The target is 4-carboxymuconolactone decarboxylase from Actibacterium.

Target sequence: MSNDKTTDWNNGLEVVDSVYGAGASGMMKGLEGSPFVHDTVAQLFGEVWKDPTISMRDKRLMVIGVTAGLGRMDLIETQIAGALANDELSEAELAEIPRFLMYYVGAGNASAVFQGIQTAKAKRRG

Starting binder sequence: SNYALIFLQFIGNDYQYLYEVLQEIFEVIKEQDDEKLNEYKEYPLEFFRELRQYIEDQQSDDPYTQAILELLDEMIAYVEERAAAYNQ

Here is the predicted structure of the unmutated complex.
């Protein structure tokens, strides 16, 4: 197994940008000495998000489902922003997501999903 | 930008844990050499300011809320002062 921390770190930063969009990894630069930040970047992103067994798009949909269950419109917005930056989801798919999720997370949480989608779309247009 | 929200994806709602991670990050920044700190200063400053605004906007009654805000203020001031001294 490779234990090259510098290679794992740089690979992880690239994956952060792939998931959340160009420049997203900026907040992590200079922080590789933090075990928390290092493991987040190198392991979560560089190994788990990068692993192609489940596509980035499918992983994103799973996280959207989790954050919908938590009612976190702000976290949903962040995921949708990444999906828009990567052209992962069509307008029809974006419209269907809250409709589908309502049956699993309830109308209030589905409304948070809808609002997070609309906010992310509005910010991208500007 | 979205720096604070990307970070919070991993921390969740545990304000005590967030405070502890911020302390860890602060110690890392204190140990950076001046050139590296100055080269990357804009990233932690943007992150800390966004996170501070986010925490303040939540108006949480969590007992760690004020400690987090004060720590973030200290971290911002530290980076600004050290970068300013380097560029004299």
């Amino acid at each position: 197994m490779s234990n090259d921390k510098t290679t794992d770190w740089n690979n992880g930063l690239e994956v952060v940008d792939s998931v959340y969009g160009a420049g997203a990894s900026g907040m992590m630069k200079g922080l590789e000495g933090s075990p928390f930040v290092h493991d987040t970047v190198a392991q979560l992103f560089g190994e788990v998000w990068k692993d192609p067994t489940i596509s980035m798009r499918d992983k994103r949909l799973m996280v959207i489902g989790v954050t919908a269950g938590l009612g976190r419109m702000d976290l949903i917005e962040t995921q949708i922003a990444g999906a828009l930056a990567n052209d992962e989801l069509s307008e029809a798919e974006l419209a269907e997501i809250p409709r589908f999720l309502m049956y699993y997370v309830g109308a209030g949480n589905a409304s948070a999903v809808f609002q997070g989608i609309q906010t992310a779309k509005a910010k991208r247009r500007g | 930008s979205n720096y604070a929200l990307i970070f919070l994806q991993f921390i969740g709602n545990d304000y005590q844990y967030l405070y502890e991670v911020l302390q860890e990050i602060f110690e890392v920044i204190k140990e950076q050499d001046d050139e590296k700190l100055n080269e990357y200063k804009e990233y932690p400053l943007e992150f800390f300011r966004e996170l501070r605004q986010y925490i303040e906007d939540q108006q949480s009654d969590d007992p760690y809320t004020q400690a987090i805000l004060e720590l973030l203020d200290e971290m911002i001031a530290y980076v600004e002062e050290r970068a300013a001294a380097y560029n004299q």

Every structure and every effect on binding described here comes from computation, not from experiment.

What consequence does Y3F+V21A+E24R+K36F have for binding to the target?

Prediction: Binding becomes much weaker. In the starting binder, Tyr3 rests on target Gly26 and Met27, Val21 on Phe36, Glu24 hydrogen-bonds to Ser34, and Lys36 forms a salt bridge with Glu32. The candidate cannot be placed reliably on the target. Losing those polar partnerships may contribute, but no single substitution can be blamed. The starting design remains the parent sequence, on which the next candidate is built.

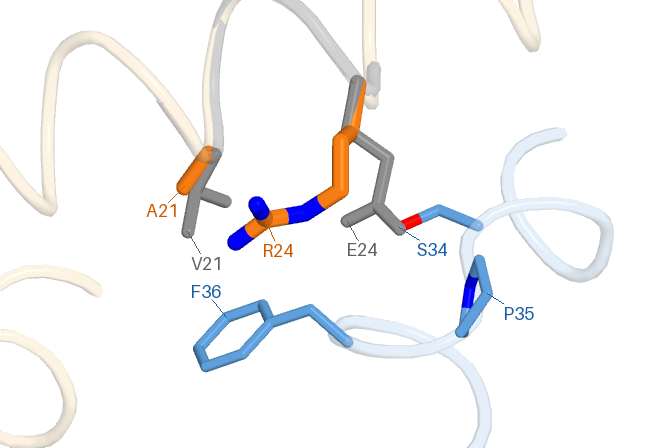
E24R and V21A, overlaid on the parent's pose near target Ser34, Pro35 and Phe36, with old side chains gray, new ones orange and target residues blue. Throughout, dashed lines are the polar contacts of just the one model drawn; the discussion ignores those that don't recur across predictions.

True or false: Q9E+I25G+V28L+Y40D weakens predicted binding.

Prediction: True, and greatly. The parent's Gln9 hydrogen-bonds to the backbone of target Leu75, Ile25 and Val28 cover Leu31, and Tyr40 lies against Lys29. Again no trustworthy pose emerges. Glycine at 25 removes a hydrophobic side chain and may loosen the second helix, one possible cause among several. The candidate is discarded.

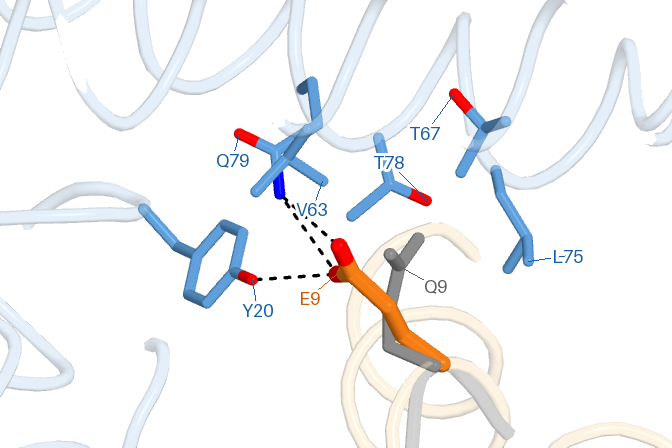
Q9E beside target Tyr20, Leu75, Thr78 and Gln79.

Does Q9H+Y17D confer improved recognition of the target?

Prediction: Yes, recognition improves. His9, in the binder's first helix, gives up glutamine's backbone hydrogen bond but lies against target Leu75 and Thr78 and hydrogen-bonds to Gln79. Asp17 loses the contact tyrosine made with target Phe36. A ring that both packs and hydrogen-bonds plausibly explains the gain, though neither substitution is tested alone. Both enter the parent sequence.

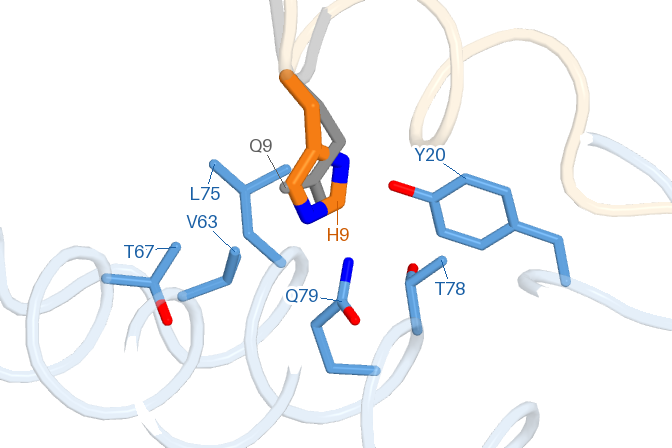
Q9H among target Leu75, Thr78 and Gln79.

How would you rate L5F+H9Q+V21L+Q66E: helpful, harmful or neutral?

Prediction: Very harmful. Binder Phe5 and Leu21 keep their predecessors' partners, target Asp74 and Phe36, and position 66 stays off the interface. Restored Gln9 hydrogen-bonds to target Tyr20 but lets go of Thr78 and Gln79, while binder Ile11 loses Phe36. This fits a preference for histidine at 9, although the other substitutions may share the blame. None is kept.

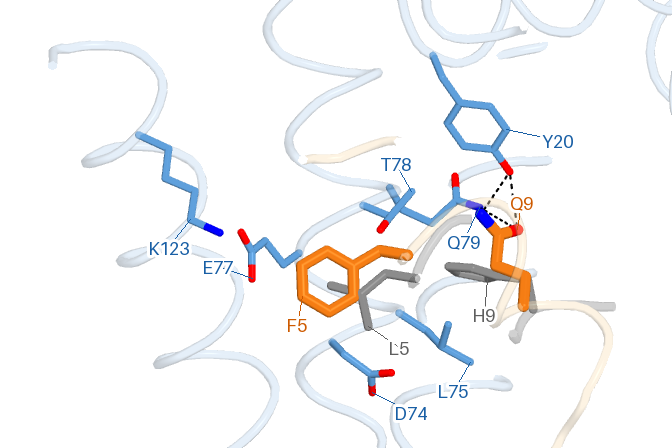
H9Q and L5F near target Tyr20, Asp74, Leu75, Thr78 and Gln79.

What does L5Y do to predicted affinity for the target?

Prediction: It reduces it sharply. Tyrosine sits against target Asp74 just as leucine does, and binder Tyr43 even gains a contact with Met27, so the contacts do not explain the loss. Perhaps a rigid aromatic ring fits this spot less well than leucine. Leu5 stays.

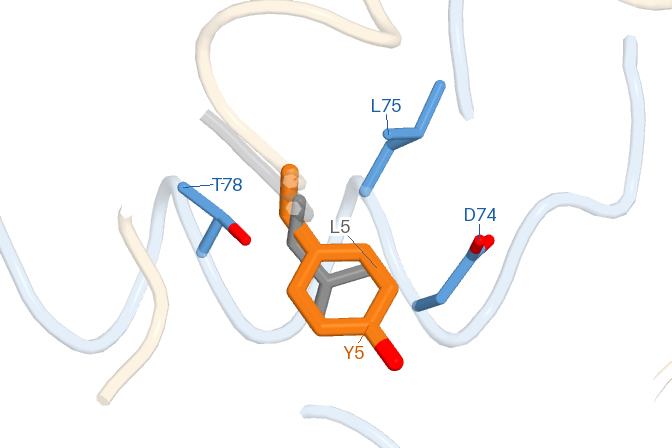
L5Y next to target Asp74, Leu75 and Thr78.

Does P44H make the binder bind the target better?

Prediction: Yes, binding goes up. Pro44, in the binder's third helix, has no lasting contact with the target. Histidine reaches target Leu31, and nearby binder Tyr40 picks up Gly30. The gain probably reflects better coverage of this target loop, and removing a proline may also steady the helix. His44 joins the parent sequence.

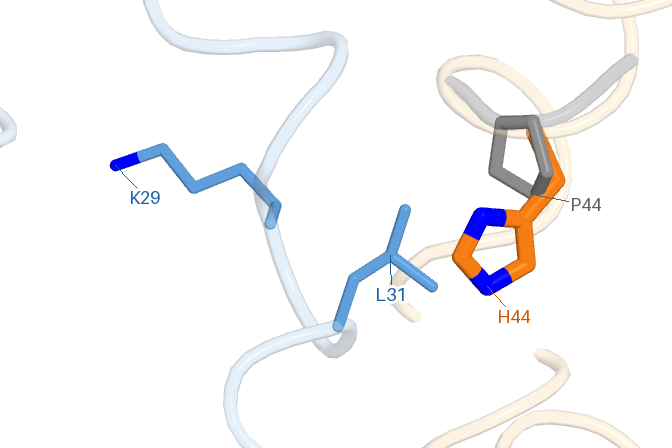
P44H beside target Lys29 and Leu31.

What consequence does K41H+A83V have for binding?

Prediction: Essentially none. Binder positions 41 and 83, in the third and fourth helices, make no sustained target contact before or after. Elsewhere, binder Tyr3 gains a hydrogen bond to the backbone of target Gly23, and Lys36 a salt bridge with Glu32, without evident benefit. The parent sequence is unchanged.

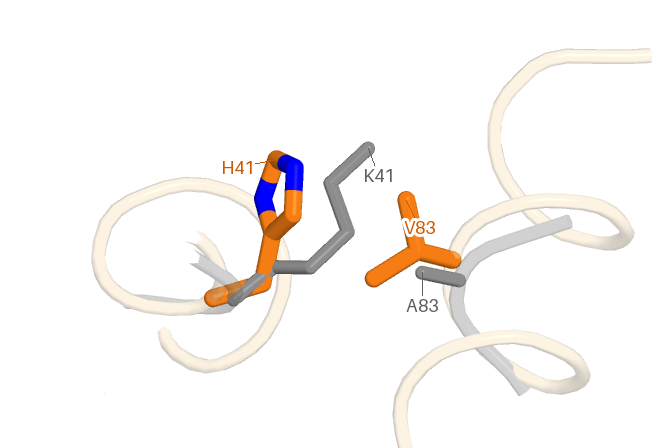
K41H and A83V, with no target residue near enough to be drawn.

True or false: E24F strengthens predicted binding.

Prediction: False, binding becomes far weaker. Glu24, in the binder's second helix, lies against target Ser34 and Pro35 and hydrogen-bonds to Ser34 and the backbone of Phe36. A carboxylate suits the exposed backbone NH groups at the start of a target helix. Phenylalanine cannot make those bonds, which likely explains why no dependable pose is found. Glu24 is retained.

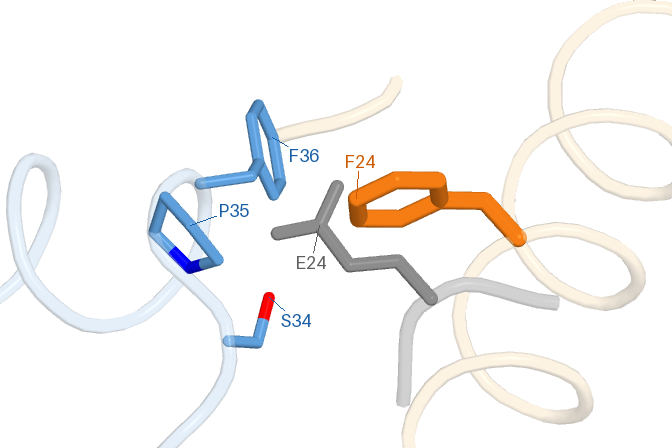
E24F at target Ser34, Pro35 and Phe36.

Does L5W+I11V improve recognition of the target?

Prediction: No, recognition worsens. Where binder Leu5 sits against target Asp74, tryptophan only grazes Asp74, Leu75 and Thr78. Val11 keeps isoleucine's contact with Phe36. Despite some new contacts elsewhere, binder Tyr3 loses Gly26 and Met27, and His9 loses Thr78, suggesting that the first helix seats less well. Both substitutions are dropped.

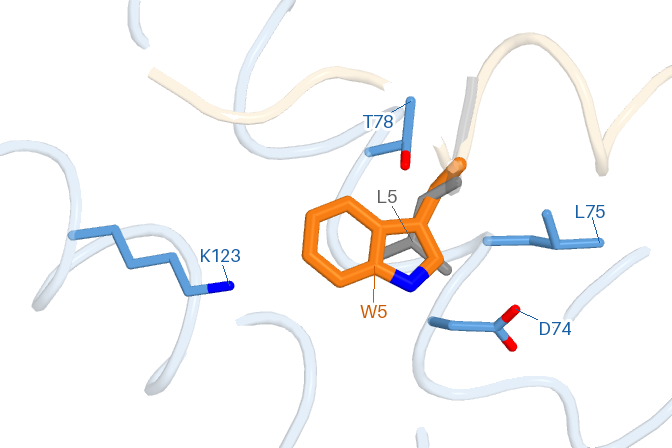
L5W near target Asp74, Leu75, Thr78 and Lys123.

Does F10L+D17Y+Q32L+A83V help, hurt or make no difference?

Prediction: It helps. Binder Leu10 keeps phenylalanine's hold on target Phe36, Thr40 and Leu44 but not Phe45. Tyr17 returns to Phe36, Leu32 trades a backbone hydrogen bond for packing against Gly30, and Val83 stays out of contact. In addition, binder Leu5 gains Leu75, Phe7 gains Phe36, and His44 hydrogen-bonds to the Lys29 backbone. Fuller coverage of Phe36 may matter, but the credit cannot be divided. This candidate becomes the parent sequence.

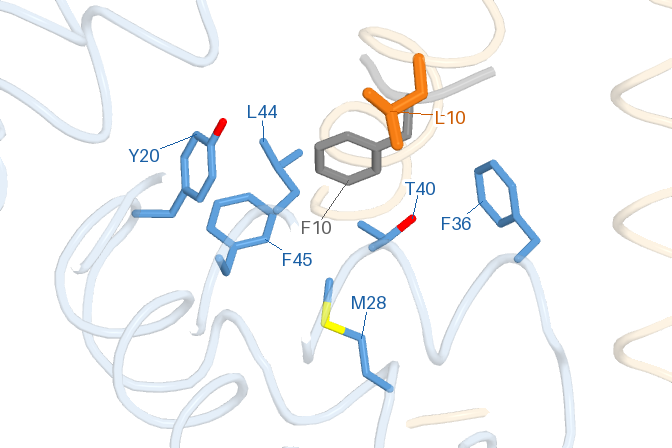
F10L among target Phe36, Thr40, Leu44 and Phe45.

What does F7P+Y40R do to predicted affinity?

Prediction: It lowers it greatly. Binder Phe7 spans target Met27, Met28, Phe36, Val37 and Thr40, whereas proline reaches only Thr40 and Leu44, and the binder shifts on the target. Arg40 preserves tyrosine's contacts with Lys29 and Gly30. Proline is the likelier culprit, since it removes a large hydrophobic anchor and tends to disrupt helices. The parent sequence stands.

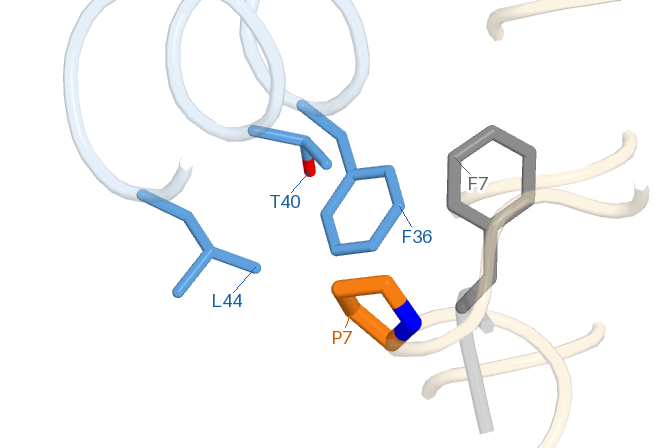
F7P near target Phe36, Thr40 and Leu44, with the parent binder overlaid on the candidate's pose.

Does A4S+L5V+V21E+E42D make the binder bind better?

Prediction: No, it binds much worse. Binder Leu5 now covers target Asp74, Leu75 and Thr78, but the shorter valine reaches only Thr78. Glu21 puts a charge against hydrophobic Phe36, where valine sat. Ser4 loses alanine's faint contact with Met27, and position 42 remains off the interface. Binder Tyr54 also loses its hydrogen bond to Arg72. Either L5V or V21E could be costly, and nothing is carried forward.

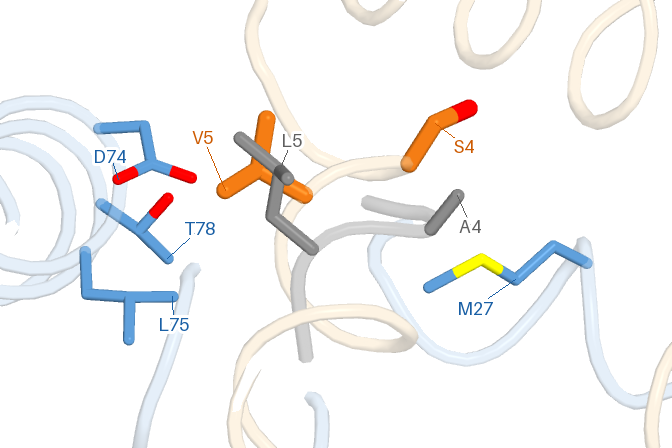
L5V and A4S near target Met27, Asp74, Leu75 and Thr78.

What consequence does L8E have for binding?

Prediction: Binding becomes much weaker. Binder Leu8 merely brushes target Leu75, and glutamate makes no stable contact. Yet binder Leu5 loses Leu75, and His9 loses both Thr78 and its hydrogen bond to Gln79. Leu8 may help position the first helix, a role that a charged side chain would fill poorly. The parent keeps leucine.

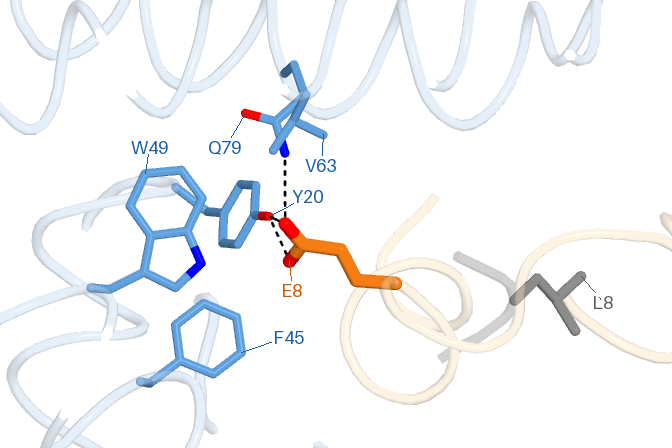
L8E with target Tyr20, Phe45, Trp49, Val63 and Gln79, the parent binder overlaid on the candidate's pose.

True or false: Y17W+E24R weakens predicted binding.

Prediction: True, by a wide margin. Binder Trp17 only skims target Phe36, on which tyrosine rests. Arg24 still touches Ser34 but makes none of glutamate's hydrogen bonds, and binder His9 loses its bond to Gln79. Like phenylalanine, arginine is unsuited to accepting hydrogen bonds, which supports a need for Glu24, though Trp17 may contribute. Neither is adopted.

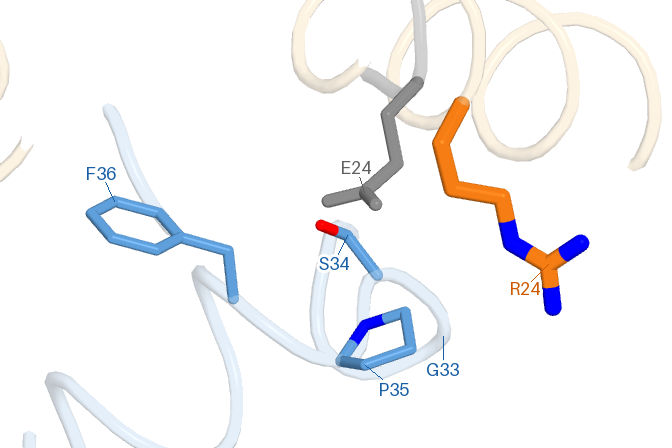
E24R beside target Gly33, Ser34, Pro35 and Phe36.

Does I6A+V21I+L32I+Y43D confer better recognition of the target?

Prediction: No, recognition is far poorer. Binder Ile6 fits among target Tyr20, Met28 and Phe45, while alanine touches only Tyr20. Asp43 keeps Gly26 but loses tyrosine's contact with Lys29. Ile21 and Ile32 retain Phe36 and Gly30, respectively. Binder His9 again leaves Thr78 and Gln79. Reduced packing at 6 and 43 is a reasonable suspect, and the candidate is set aside.

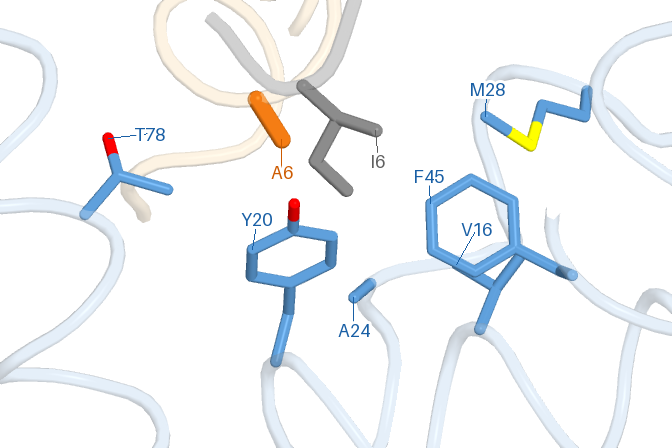
I6A among target Tyr20, Met28 and Phe45.

Is A4S+I6A helpful, harmful or neutral?

Prediction: Strongly harmful. Binder Ser4 brushes target Met27 much as alanine does, while Ala6 again gives up Met28 and Phe45. Along the same binder helix, Tyr3 loses Met27, Leu5 loses Leu75 and His9 loses Thr78. The repeat points to an underfilled hydrophobic site at position 6, although I6A is never tested alone. The parent sequence is kept.

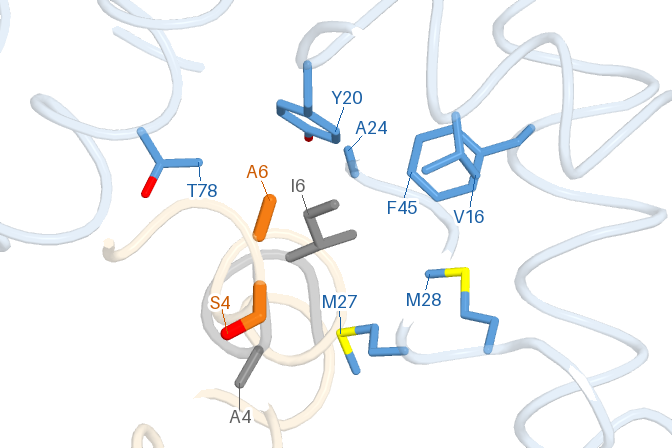
I6A and A4S near target Tyr20, Met27, Met28 and Phe45.

The best design overall carries Q9H+F10L+Q32L+P44H+A83V, with Tyr17 restored. It has a confidently modelled interface and is predicted to bind far better than the starting binder.

Final binder sequence: SNYALIFLHLIGNDYQYLYEVLQEIFEVIKELDDEKLNEYKEYHLEFFRELRQYIEDQQSDDPYTQAILELLDEMIAYVEERVAAYNQ

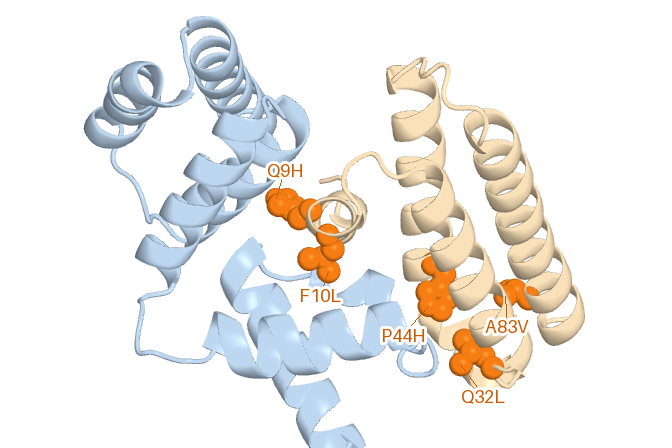
The final complex, with the target pale blue, the binder pale orange and side chains that differ from the start as orange spheres.

The predictions favor a binder whose first helix sets hydrophobic side chains into the target surface formed by Tyr20, Met27, Met28, Phe36, Thr40, Leu44 and Phe45. Binder Ile6, Phe7 and Leu10 do this, with Ile11, Tyr17 and Val21 completing the cover of Phe36. Toward target Asp74, Leu75, Thr78 and Gln79, they favor leucine at binder positions 5 and 8 and a hydrogen-bonding histidine at 9.

On the target loop from Lys29 to Ser34, they favor His44 alongside packing from binder Ile25, Val28, Leu32 and Tyr40. Binder Glu24 supplies hydrogen-bond acceptors for target Ser34 and the Phe36 backbone, while Asn13 and Tyr54 provide polar partners for Arg72.

The clearest things to avoid in the binder, each tested alone, are tyrosine at 5, glutamate at 8 and phenylalanine at 24. Combined substitutions suggest, less firmly, avoiding other aromatics or valine at 5, alanine at 6, proline at 7, glutamate at 21 and arginine at 24.